Interviewer: What chemical problem does this site on the acetolactate synthase small subunit, from unclassified Bacteroidota, pose?

Designer: A binder must accommodate helices rich in arginine and lysine alongside loops bearing hydrophobic side chains. All structures and binding effects here are computed rather than measured, and may be mistaken.

Interviewer: The target sequence is: MKRKYTLLIYTENHIGLLNRVSIIFTRRKVNIESLTTSPSRHDGIHTFVIVVNTTRDMVEKIQKTIEKQIEVLKAFLYDEDMILSQEVALYKVSTAAIARNNKIEELVRNSNGRILDIEPEYIVIEKTGNQQETQEFLEKLAPYDVHEFIRSGRVVITKPMKRLHDHLKDMEKRDAHKKVFID

The starting design, a 90-residue minibinder and our first parent sequence, is: GIDSEVSLLKKKYEIEIGKLKKYKNDPEKYQEKYDIINKAYNKHQFKIVENYIDELELPDEVVLEIEDILHGDHSDEEFQEAVQIIKDYL

Predicted starting complex, target first:
């Protein structure tokens, strides 16, 4: 049974590591639905957030292969019910369409969006939400002739509270292996 | 060649294990350090194999076989099995 899984990977920022990680998915013919890379709160440590739609067995194999990489500190595997997730979406709408139907401010407000930029010929609206919420807002904007739409990758945080202290201890132990065999 | 890389890594591993003698009276610290060294050894073994996979441009089905053998915390026997597969292509 294919399901949506999220891999949260903590790693050193190393040239070529993203390519190495992506090949692991390609060889197993697993499509990456979303990929985000960002610095973490810890200096020198980055996160990859990768979303896939595959079987549990397959994503566990991928997770373990990712953890074989020297630069990878830890790869966490999450089901959808273990995480809260958000994306950011931007919508460009022409001012001409707004002039014909001046309900855009109410629509943005009711959808918890905000106007990010106002120019003579267009406005840019920002909305944060899950993919369903950003997609629904795109559909509500159809009468305003959306000229441009883009969504970010997923940002995730866990629902079950493993205390941060315990998590950091696990990462410190896993990071220690990177100092072995350096000489 | 791959045999010399494997041998060099094993010598480095034995040196690092030897350093644990100073913890012989602290079993928890001994085990903690031992697990760290073994994890590093396991990852460096995989890196040797991965470099040859890339250099030899092995077919995907062969690479997946090697990765399945080395899935998780692999043994030295499993590592030697993977090394032998690579040697068949040298």

What happens with the binder edits Glu67Gln/Gly72Gln?

Designer: Binder Glu67, in helix 3, forms salt bridges with target Arg27 and Arg28, while the backbone of loop residue Gly72 hydrogen-bonds to target Lys68. Predicted affinity is much lower. Gln72 keeps that bond, but Gln67 only grazes the arginines. Lost charge pairing is a likely cause, though neither edit is isolated.

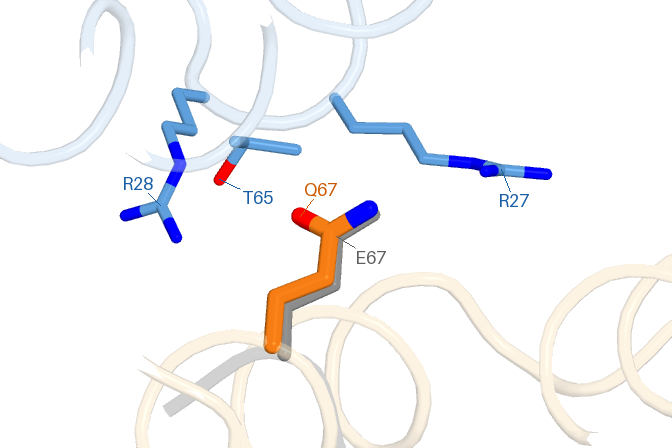
Glu67Gln near target Arg27, Arg28 and Thr65, with the old side chain gray, the new one orange and target residues blue. These views use one predicted model apiece and draw its polar contacts as dashes; the text counts only contacts that most of the models share.

Interviewer: What about Ala40Asp/Tyr41Val/Lys43Glu, in helix 2?

Designer: Ala40 sits against target His177, Val180 and Phe181, and Tyr41 also meets Phe181. Lys43 hydrogen-bonds to the target backbone at Glu67, Gln69 and Val72. This variant ranks far lower, with no reliable binding arrangement. Glutamate cannot donate lysine's hydrogen bonds, and aspartate may be costly to bury.

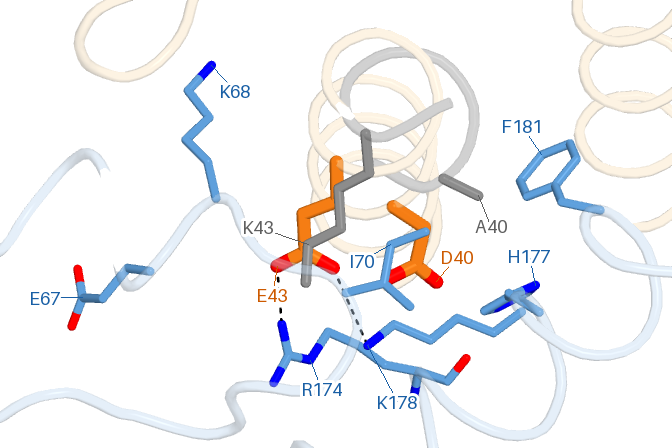
Lys43Glu and Ala40Asp near target Glu67, Ile70, His177 and Phe181.

Interviewer: And Ala40Val/Phe46Asp/Glu50His?

Designer: Further along the helix from Ala40, Phe46 rests against target Lys68, and Glu50 pairs with target Arg20 and hydrogen-bonds to target Gln69. The variant is predicted to bind much more weakly. Its placement is uncertain, so blaming lost packing or charge pairing is conjecture.

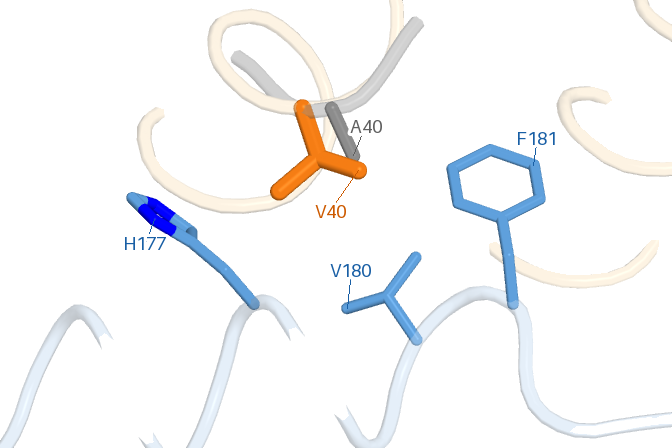
Ala40Val beside target His177, Val180 and Phe181.

Interviewer: How does Leu9Pro/Asp68Glu fare?

Designer: Leu9, in helix 1, contacts target Phe181, and Asp68, in helix 3, just reaches target Lys61. Predicted affinity is lower. Glu68 gains a salt bridge to that lysine, but binder positions 9 and 16 lose their packing against Phe181. Proline probably disturbs the helix.

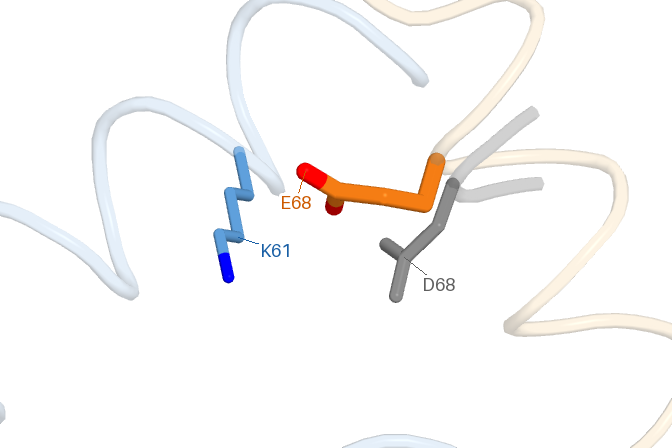
Asp68Glu beside target Lys61.

Interviewer: What does Glu16Arg/Leu70Ala do?

Designer: Glu16, in helix 1, lies against target Phe181, and the backbone of Leu70, in helix 3, bonds to target Lys68. This is expected to be a far weaker binder, and no dependable structure explains why. Added positive charge may be unwelcome, or the leucine may support the fold.

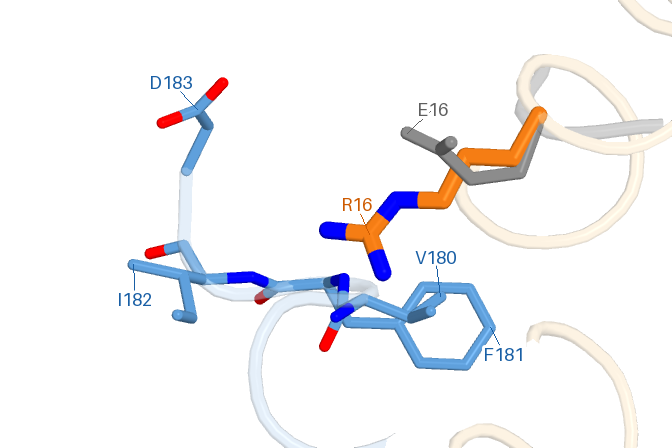
Glu16Arg, overlaid on the parent sequence's pose, near target Val180, Phe181, Ile182 and Asp183.

Interviewer: And Lys39Gln/Ala40Ser?

Designer: Both old residues touch target His177, and Lys39 sits near the similarly charged target Arg174. The ranking is essentially unchanged. That repulsion disappears and Ser40 bonds to the His177 backbone, but binder Lys43 loses some bonds to the target backbone. Gains and losses may cancel.

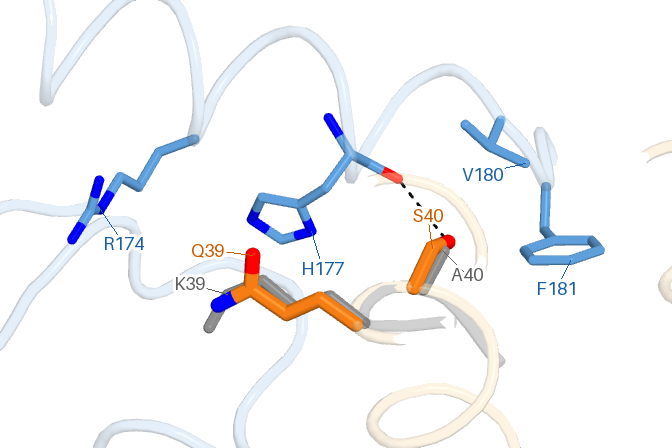
Ala40Ser and Lys39Gln near target Arg174, His177, Val180 and Phe181.

Interviewer: What follows from Glu50Met/Glu67Gln?

Designer: Binder Glu50 pairs with target Arg20, and binder Glu67 with target Arg27 and Arg28. Predicted affinity is far lower. Both replacements make only glancing contact. Binder Asp54 and Asp68 pick up salt bridges to Arg27 and Arg28, apparently without making up for the glutamates.

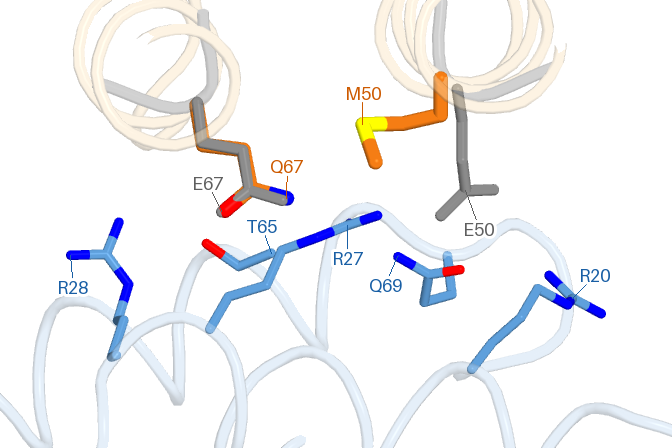
Glu67Gln and Glu50Met near target Arg20, Arg27, Arg28 and Gln69.

Interviewer: How about Ala40Val/Asp73Leu?

Designer: Ala40 nestles against target His177, Val180 and Phe181, while loop residue Asp73 brushes target Lys68. The variant ranks about level with the parent sequence. However, the binder shifts: Val40 has no lasting contact, and binder Lys12, Tyr13 and Glu16 leave Phe181. Valine seems tolerable here through rearrangement, so it may not explain the earlier drop by itself.

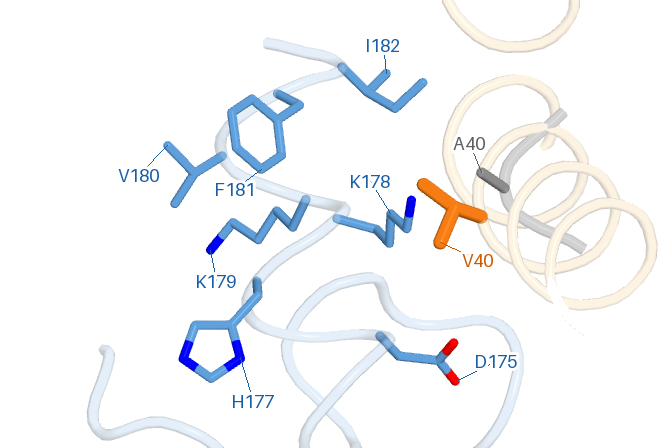
Ala40Val with the target stretch from Asp175 to Ile182, including His177 and Phe181.

Interviewer: And Tyr13Phe/Asp54Asn?

Designer: Tyr13, in helix 1, meets target Phe181, and Asp54, in helix 2, pairs with target Arg20. Predicted affinity is about the same. Phe13 keeps the packing, suggesting the hydroxyl is dispensable. Asn54 loses the salt bridge, perhaps offset by a new one between binder Asp68 and target Arg28. The starting design remains the parent sequence.

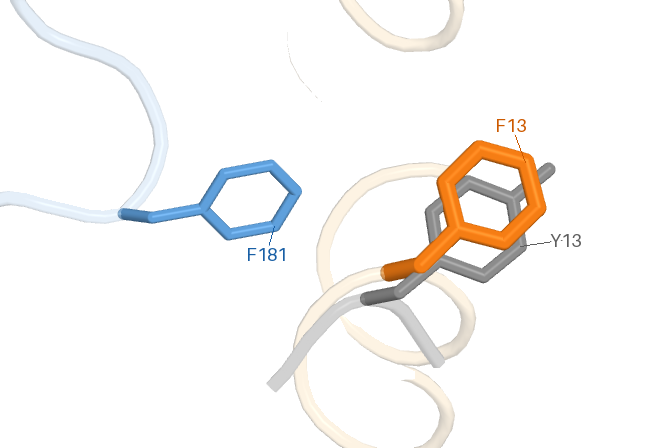
Tyr13Phe beside target Phe181.

Interviewer: What about Gly1Ser/Lys39Leu?

Designer: Gly1 has no persistent target contact, while Lys39 touches target His177 close to Arg174. This variant is predicted to bind more tightly and becomes the parent sequence. Ser1 stays unengaged, Leu39 lies against both target residues, and binder Asp68 gains salt bridges to target Arg28 and Lys61. Since glutamine also removed the repulsion, leucine's nonpolar packing may matter, although neither edit appears alone.

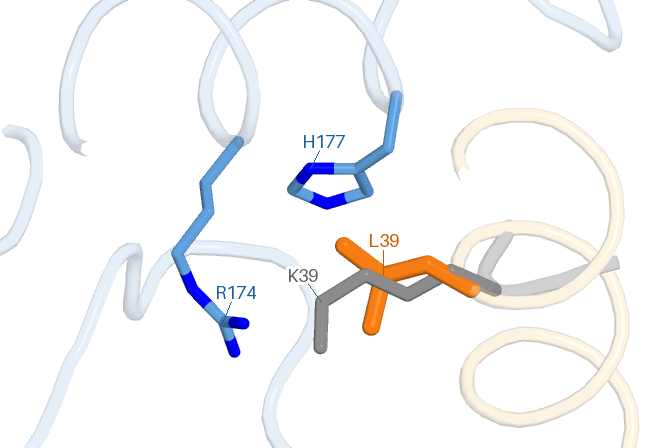
Lys39Leu beside target Arg174 and His177.

Interviewer: How does Leu9Ile/Leu64Val compare?

Designer: Leu9 contacts target Phe181, and Leu64, in helix 3, lies against target Arg27 and Arg28. The variant ranks higher, and both edits carry forward. The new residues keep the same partners, while binder Asp68 adds packing against target Lys61. The fit may be subtly better, but the contacts offer little explanation.

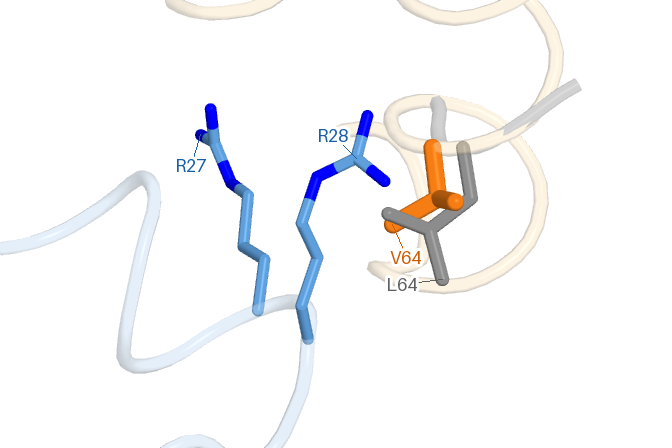
Leu64Val beside target Arg27 and Arg28.

Interviewer: And Lys12Arg/Asn42Ser?

Designer: Lys12, in helix 1, rests on target Phe181, and Asn42, in helix 2, hydrogen-bonds to target Lys68. Predicted affinity hardly changes, so the parent sequence stays. Both replacements preserve those roles. Arg12 adds a bond to the Phe181 backbone, which may offer little over bonding to water.

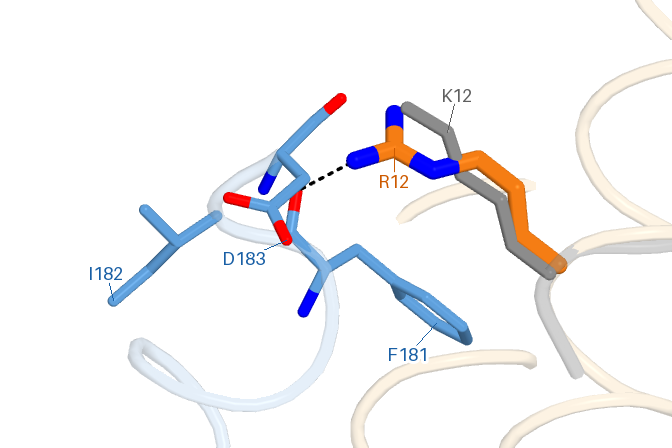
Lys12Arg near target Phe181, Ile182 and Asp183.

Interviewer: What happens with Tyr13Arg/Lys43Arg/Glu50Asn?

Designer: Tyr13 now only skims target Phe181. Lys43 bonds to the target backbone around Gln69, and Glu50 contacts target Arg20 and Gln69. This is expected to be a weaker binder. Arg43 adds hydrogen bonds to target Ile70 and His177, and Arg13 remains marginal, but Asn50 leaves Arg20 and scarcely reaches Gln69. That loss, or the extra positive charge, may outweigh the new bonds.

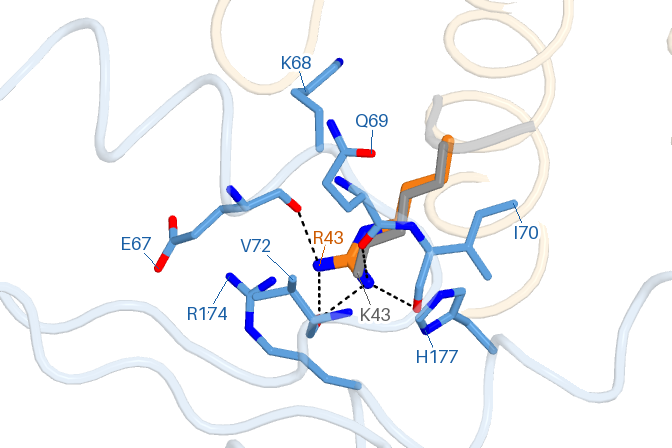
Lys43Arg near target Glu67, Gln69, Ile70, Val72 and His177.

Interviewer: And Glu16Val/Ala40His/Glu67Leu?

Designer: Glu16 and Ala40 both meet target Val180 and Phe181, while binder Glu67 pairs with target Arg28 and touches Thr65. The variant ranks far lower. Val16 retains only Val180, and Leu67 loses the salt bridge. His40 bonds to the backbone of target Arg174, but binder Ile36, Leu39 and Asn42 lose contacts. Crowding and the missing acid could both contribute.

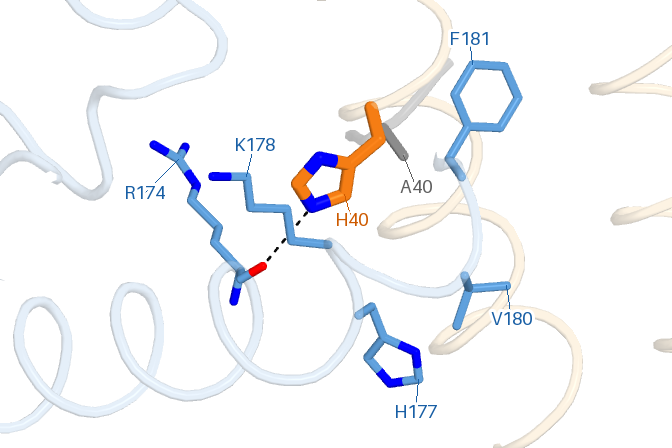
Ala40His near target Arg174, His177, Lys178 and Phe181.

Interviewer: What about Ile9Leu/Val64Leu/His71Glu?

Designer: Ile9 touches target Phe181, Val64 meets target Arg27 and Arg28, and loop residue His71 grazes target Lys64 and Lys68. Predicted affinity is similar, and the edits are not kept. The leucines retain those partners. Glu71 forms a salt bridge with target Lys64, possibly balancing the one binder Asp68 loses with Arg28.

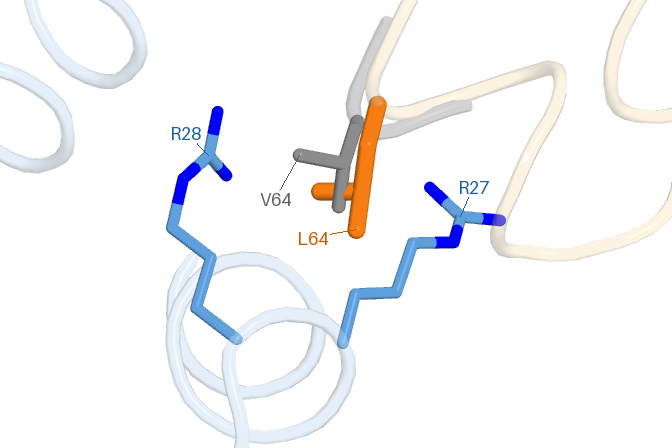
Val64Leu beside target Arg27 and Arg28.

Interviewer: And Ile9Leu/Glu16Gly/His71Ile?

Designer: Ile9 and Glu16 contact target Phe181, Glu16 also meets target Val180, and His71 lightly touches target Lys64 and Lys68. Predicted affinity is higher, and the edits are kept. Leu9 still meets Phe181, Gly16 has no stable contact, and Ile71 settles against target Lys61 and Lys64. Packing along the lysines' hydrocarbon stems plausibly helps, though its share cannot be separated.

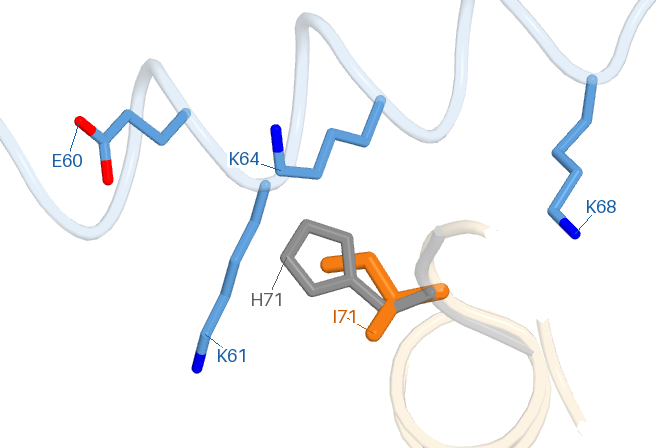
His71Ile near target Glu60, Lys61, Lys64 and Lys68.

Interviewer: Which design ranks highest overall?

Designer: That variant, which carries Gly1Ser/Glu16Gly/Lys39Leu/Leu64Val/His71Ile relative to the start. It is predicted to bind far more tightly than the starting design, with a confidently modelled interface.

Its sequence is: SIDSEVSLLKKKYEIGIGKLKKYKNDPEKYQEKYDIINLAYNKHQFKIVENYIDELELPDEVVVEIEDILIGDHSDEEFQEAVQIIKDYL

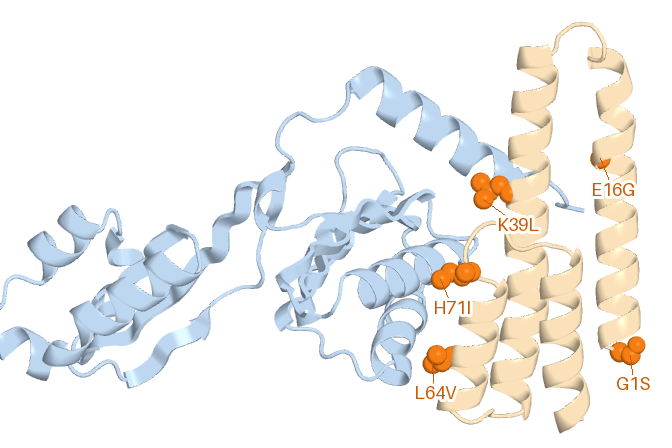
The final complex, with the target pale blue, the binder pale orange and side chains that differ from the start as orange spheres.

Interviewer: So what does this target want from a binder?

Designer: The predictions favor surrounding target Phe181 with nonpolar and aromatic surfaces: leucine or isoleucine at binder position 9, rings at 13, 41 and 44, and alanine or serine at 40 to preserve the pose. Centrally, binder Lys43 donates hydrogen bonds to the target backbone, while binder Asn42, Phe46 and the loop after helix 3 hold target Lys68.

They also favor acids facing the target's arginines, especially at binder positions 50 and 67, supported by Asp60 and Asp68. Basic residues offer packing surfaces too, suiting binder Leu39, Val64 and Ile71.

The predictions argue against removing the glutamates at 50 and 67, putting proline in helix 1, or placing acids at 40, 43 and 46. Because these edits all come in combinations, each preference remains an inference.